# Design review: a nanobody against Sinobacterium caligoides thioredoxin

The nanobody covered a patch of Sinobacterium caligoides thioredoxin made up of one face of a helix and the loops on either side. No binding was measured, and every structure and outcome described here came from computational prediction.

Target sequence: MQESLPAYQKDLAVILEHIDRRDSFVLNIVADWCTDCTERQAPLMAGFVERLNDESILTVQLLAQHEKNEYLSPEHCSFVAKLGGHGFPRTVAFINGIADSESYVEVVEEHTMKKLADKFIQKLRAN

Starting nanobody: EVQLVESGGGLVQAGGSLRLSCVASGITISTDIMAWYRQPPGNERDWVATIWKGVTVYADSVKGRFTVSRDNAKNTLYLQMNSLEPEDTATYYCWDDNNDIWGQGTLVTVSS

This is the structural model for those sequences.
Amino acid sequence: MQESLPAYQKDLAVILEHIDRRDSFVLNIVADWCTDCTERQAPLMAGFVERLNDESILTVQLLAQHEKNEYLSPEHCSFVAKLGGHGFPRTVAFINGIADSESYVEVVEEHTMKKLADKFIQKLRAN
Amino acid sequence: EVQLVESGGGLVQAGGSLRLSCVASGITISTDIMAWYRQPPGNERDWVATIWKGVTVYADSVKGRFTVSRDNAKNTLYLQMNSLEPEDTATYYCWDDNNDIWGQGTLVTVSS
């Protein structure tokens, strides 16, 4: 039985549309082979997304790789590389279509996920 | 034993050029996701360029000036750096994403 994709997981094309529209949102980048993504962070993601959505902050996830060392496409490689490229899971805010200079790698524990959500709420409300 | 060894760093005048090399041993890098990073003095490590198969991607600050390439026969990654600026001063690191292995770094100093 194959699990359905989470509602917050989106194709790259959808995320690029948000960037083109100069939307503000939170982006979480994961890989299927990454146990920090699939075993540690994944159980916490619904609560994380819900907290941000309660503050009217769009939160979306991009799957970058199914297998280690293999991006889904050249476009995925280019996009992820420009955001730092090193490390999964990565979480970053976009403010008016522009990636914030700070991104957060390996935030995978309940306590730190809550603090990260609060940080994004402050950052995106302050514009 | 597995390692990446950078070379080619040095002191160069602004506007000059350098070519960095990263020789891999103990692994074959031909299909790996490989990258160059740099760490300016007193700052965090910054991404410079990535190569994956035929795809090359560059940080905006180096696009048009730097070229990443790979010679599979020599198991070597290159970074050609042209039109160097003082802000390019950093220790440059080669990274193999597939194996999560870093080189020791090679220092590039660009004088004004």

Numbering runs sequentially along each chain, without an antibody scheme, and residues belong to the binder unless marked as the target's. In the starting model, CDR2 and framework W47 lay along the target helix, from P74 to K82. I33, W52, K53 and N98 met the preceding target loop, K68 to Y71, while Y37 and W95 met the following target loop at G84 and H86.

## CDR3 between the loops

D97M replaced an aspartate that only grazed target N69, Y71 and G85. The variant's predicted grip on the target was looser than that of the starting design. Methionine rested against target Y71, a contact that does not explain the loss.

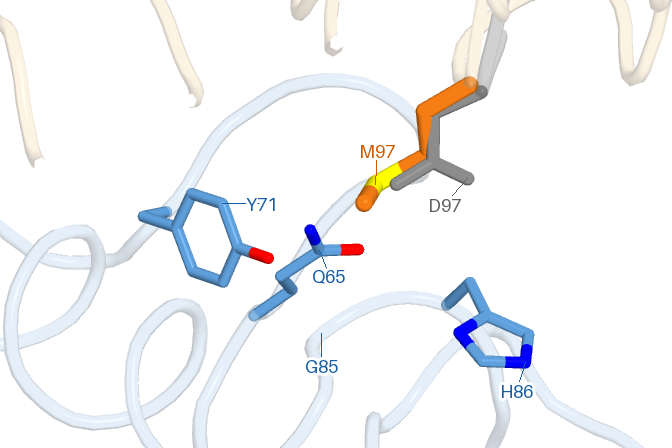
D97M is shown near target Y71, G85 and H86, with the old side chain gray, the new one orange and target residues blue. Each close-up shows one of several predicted models, with close polar atoms joined by dashes; the discussion ignores those that don't recur across predictions.

## CDR2 against the helix

T50D changed a threonine in light contact with target C77 and A81. In this binder, the mutation was predicted to impair binding severely. No reliable pose emerged, possibly because a charge is costly to bury beside these nonpolar side chains.

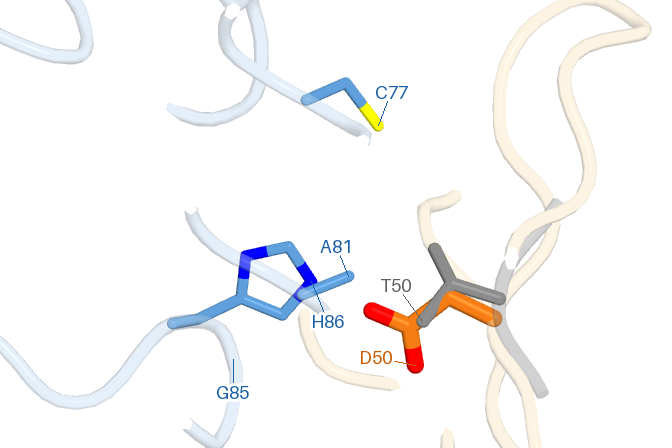
T50D is shown with target C77, A81 and H86.

T50K put a long, positive side chain at the same spot. Predicted affinity fell sharply relative to the current lead, and the pose was again uncertain. Since both charges fared badly, the site probably suits a compact, neutral residue.

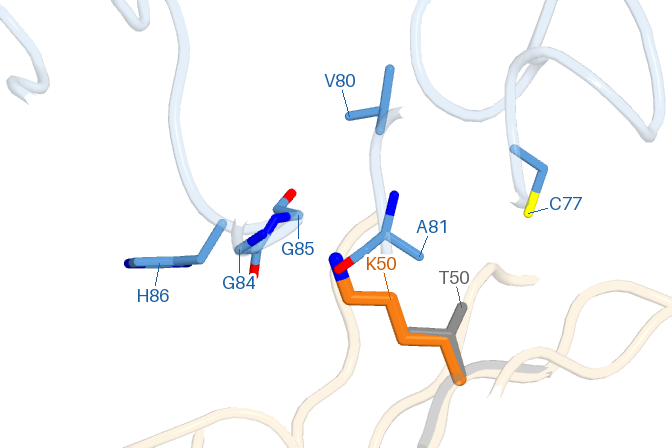
T50K is overlaid on the earlier pose beside target C77, A81 and H86.

T50S/V57Y changed that threonine along with a valine lying against target S78 and A81. The modelled grip was much looser, with no dependable placement. Serine lacks threonine's methyl group and tyrosine may have crowded the helix, but their effects could not be separated.

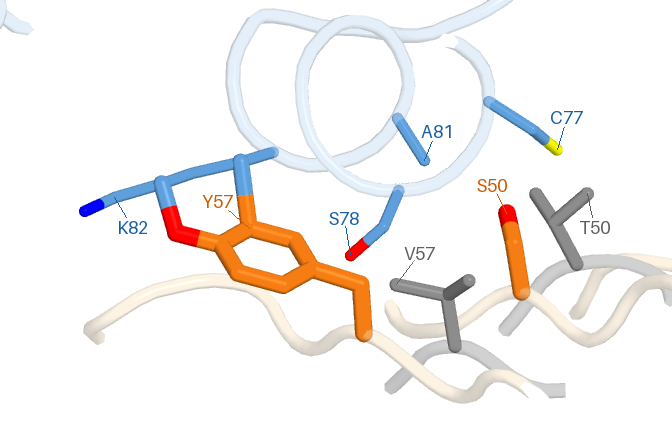
T50S/V57Y is shown with target C77, S78, A81 and K82.

## The loop around target N69 and the adjoining helix

I33L/D100N altered a CDR1 isoleucine packed against target N69 and Y71 and a CDR3 aspartate that brushed target H86. Together, the mutations were predicted to impair binding. L33 stayed against target Y71 and made a backbone hydrogen bond to target N69, W52 reached target S73, and N100 had no lasting partner. These contacts offer no clear cause.

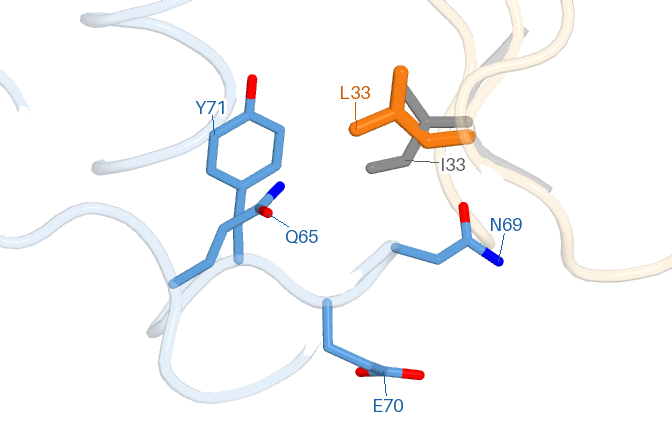
I33L is shown with target N69, E70 and Y71.

V57A/N98E shortened the valine on target S78 and A81 and replaced a CDR3 asparagine hydrogen-bonded to target N69 and, through its backbone, target K68. Computed affinity fell steeply, and no trustworthy pose remained. Lost helix packing, an acid beside the loop, or both could have been responsible.

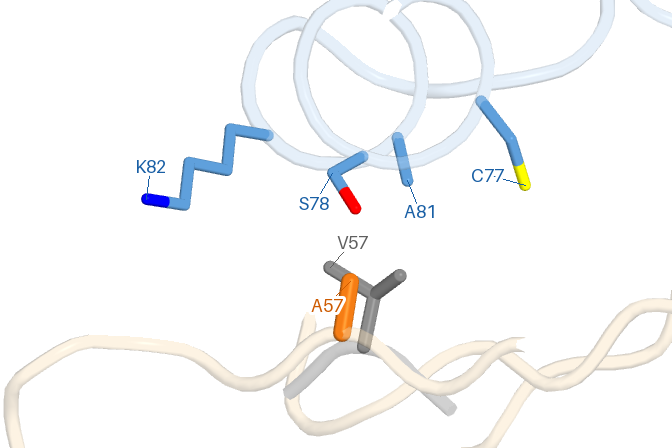
V57A is shown with target S78, A81 and K82.

N99D changed a CDR3 residue with no persistent target contact. The predicted grip was tighter, and this variant became the current lead. D99 also had no steady partner, but CDR1 engaged target N69 through packing and a hydrogen bond from D32 and a backbone hydrogen bond from I33. W52 lost its bond to that target residue's backbone. The benefit was probably indirect, through a shift in how the loops sat.

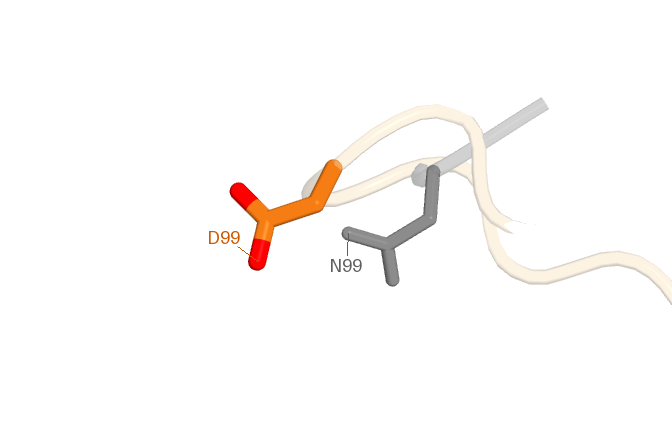
N99D is shown with no target residue near enough to draw.

## CDR2 at the start of the helix and CDR3 at the loops

V55N/D97I replaced a valine resting on target P74 and C77 and an aspartate that now lay against target N69 and hydrogen-bonded to its backbone. The pair was predicted to impair binding greatly, and the binder could not be placed reliably. Making a nonpolar contact polar and removing a hydrogen-bonding group were both plausible costs.

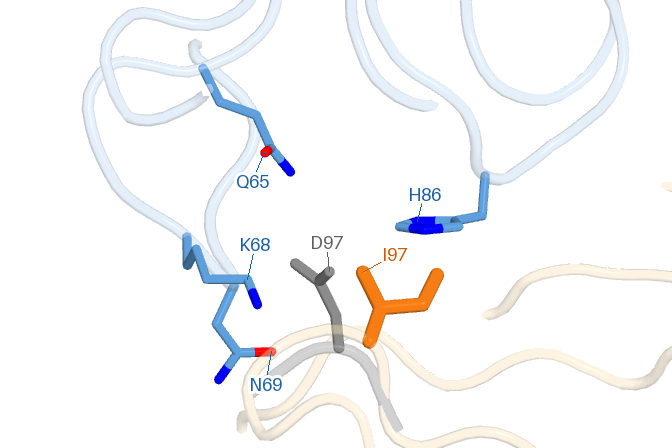
D97I is overlaid on the earlier pose near target K68, N69 and H86.

W52Y changed the CDR2 tryptophan spanning target E70, Y71, S73, P74 and C77. Predicted affinity dropped far below that of the current lead. Tyrosine still packed against target Y71 and C77 and bonded to the backbone of target S73, while D97 gained a hydrogen bond to target H86. However, D32 and I33 lost their bonds to target N69. The broader tryptophan ring may have helped seat CDR1 as well as covering more surface.

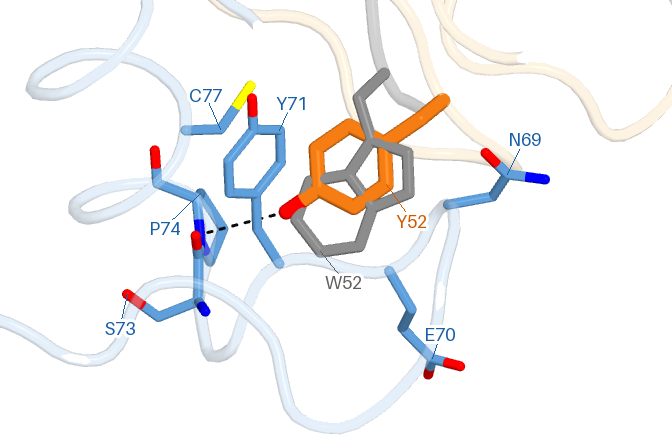
W52Y is shown with target Y71, S73 and C77.

D97N/N98R changed neighboring residues that both leaned on target N69, with D97 also bonded to its backbone. The modelled grip tightened, and both mutations joined N99D in the current lead. N97 hydrogen-bonded to target N69, and R98 made a backbone hydrogen bond to target K68. Polar pairing with this loop may have improved, though neither mutation could be credited alone.

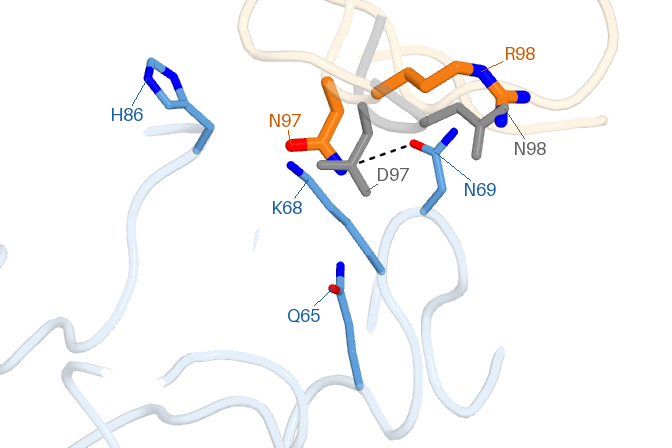
D97N/N98R is shown with target K68, N69 and H86.

W52V removed the ring system covering target E70, Y71, S73 and C77. The mutation was expected to impair binding heavily, and it gave no credible pose. Valine is hydrophobic but was probably too short to bridge loop and helix.

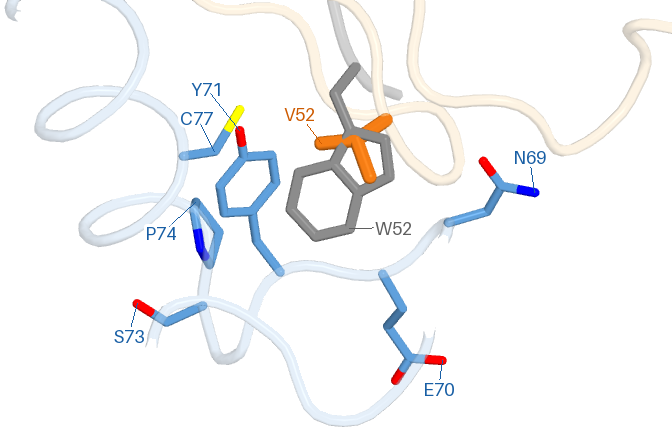
W52V is shown with target E70, Y71, S73 and C77.

W52N/R98W replaced the same tryptophan and the arginine whose backbone bonded to target K68. Computed affinity fell sharply, leaving the placement unresolved. Losing W52 would fit the other results at that position, although R98W may have contributed.

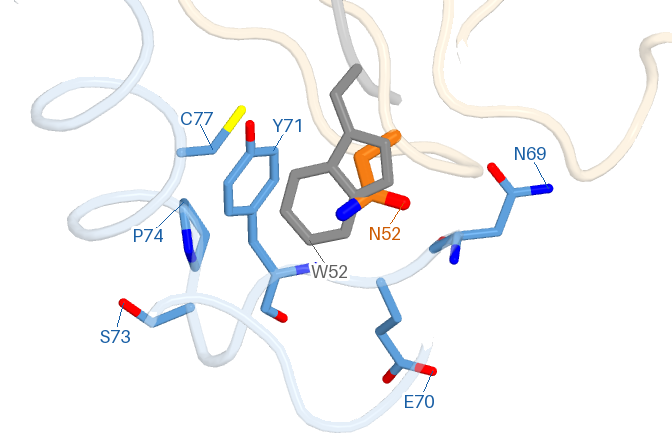
W52N is shown with target E70, Y71 and C77.

N97W/D99S exchanged the asparagine bonded to target N69 and an aspartate that skimmed target K68. The predicted grip was far looser. W97 lay against target W33, Q65, K68 and F88, S99 made no stable contact, and W47 came off target G85. The bulky ring may have unseated the binder, or the earlier benefit of D99 may have been lost.

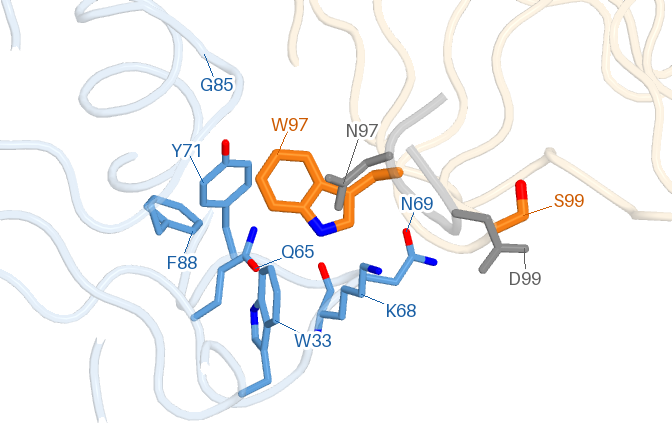
N97W/D99S is shown with target W33, Q65, K68 and F88.

V55R changed the valine on target P74 and C77. Introduced into the current lead, it was predicted to impair binding severely, and no convincing pose formed. As with the variant containing V55N, a polar side chain probably suited this nonpolar patch poorly.

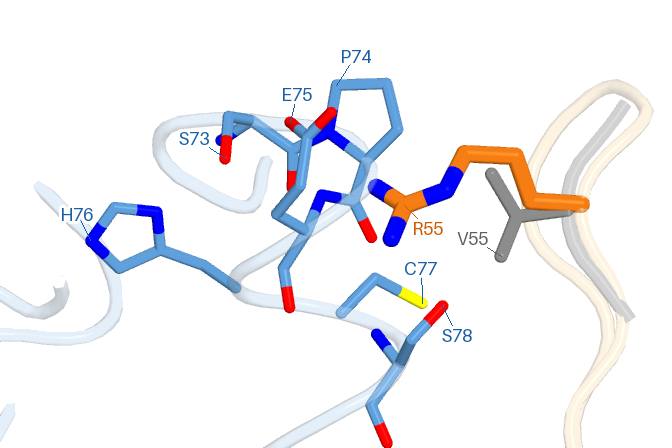
V55R is overlaid on the earlier pose beside target P74, C77 and S78.

A59R/N97M altered a CDR2 alanine with no regular target contact and the asparagine bonded to target N69. Predicted affinity rose, and both mutations were carried forward. R59 found no steady partner, whereas M97 packed against target K68, N69 and H86. The K53 salt bridge to target E70 disappeared, as did packing of T50 on target A81 and V55 on target C77.

Flexible methionine may have helped by bridging the target loops. Yet D97M had hurt the starting design, so the gain could have depended on the changed neighbors at 98 and 99, or on A59R.

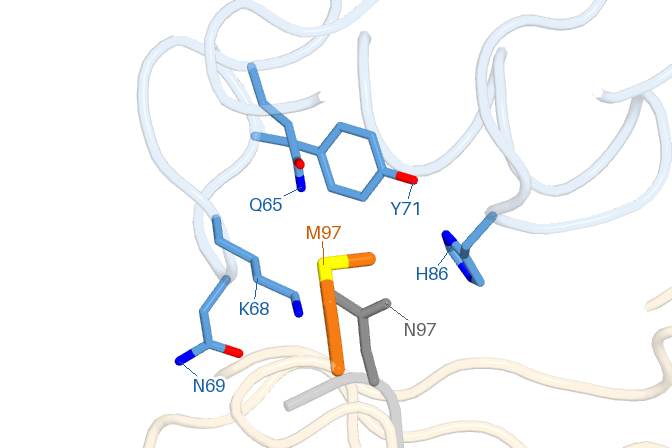
N97M is shown with target K68, N69 and H86.

## The flanks of the interface

D100E lengthened a CDR3 aspartate that scarcely reached target K68. The modelled grip was about as tight as before, and the current lead was kept. E100 packed against target K68 and formed a salt bridge with it, but M97 lost contact with that lysine, suggesting an even trade.

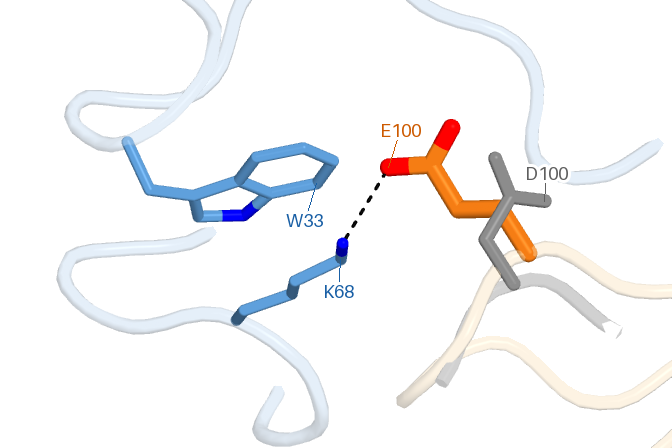
D100E is shown with target W33 and K68.

D32E/V57I enlarged the aspartate bonded to target N69 and the valine on target S78, A81 and K82. The pair was predicted to impair binding greatly. E32 hardly met target N69, I57 shifted to target C77 and S78, M97 left target K68 and H86, and W47 left target G85. New hydrogen bonds from the T31 backbone to target N69 and from Y37 to the target G84 backbone did not compensate, nor did W102 packing against target H86. Either added carbon may have displaced a close fit.

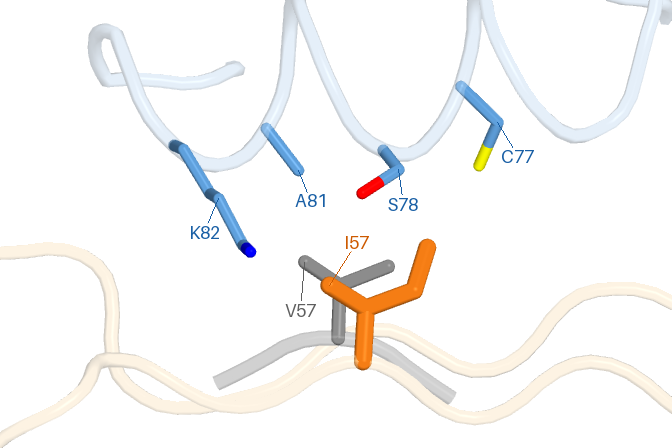
V57I is shown with target C77, S78, A81 and K82.

## The whole interface

The best design carried A59R/D97M/N98R/N99D. It was predicted to bind far better than the starting nanobody, with a confidently modelled interface.

Final sequence: EVQLVESGGGLVQAGGSLRLSCVASGITISTDIMAWYRQPPGNERDWVATIWKGVTVYRDSVKGRFTVSRDNAKNTLYLQMNSLEPEDTATYYCWDMRDDIWGQGTLVTVSS

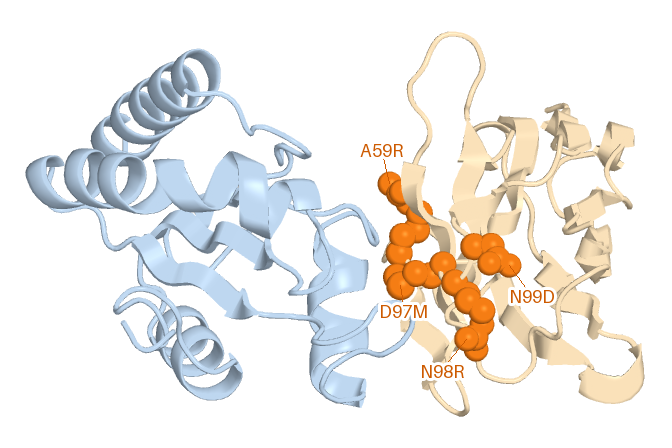
The final complex is shown with the target pale blue, the binder pale orange and side chains that differ from the start as orange spheres.

The predictions favored tryptophan at 52, spanning target E70, Y71, S73 and C77. Along the helix they favored small nonpolar side chains, with V55 on target P74 and V57 on target S78, A81 and K82, beside the aromatic W47. Target H86 was held by compact, neutral T50 together with Y37 and W95, though the latter two, like W47, were never varied.

Around target N69, the favored arrangement used hydrogen bonds from the short D32 side chain and the I33 backbone. Methionine at 97 linked the target loops, but was favored only in the company of R59, R98 and D99.

The models argued against charge at 50, polar residues at 55 and anything smaller than tryptophan at 52. Resizing 57, lengthening 32, and placing isoleucine or tryptophan at 97 also warrant caution, although each was tested only alongside another mutation.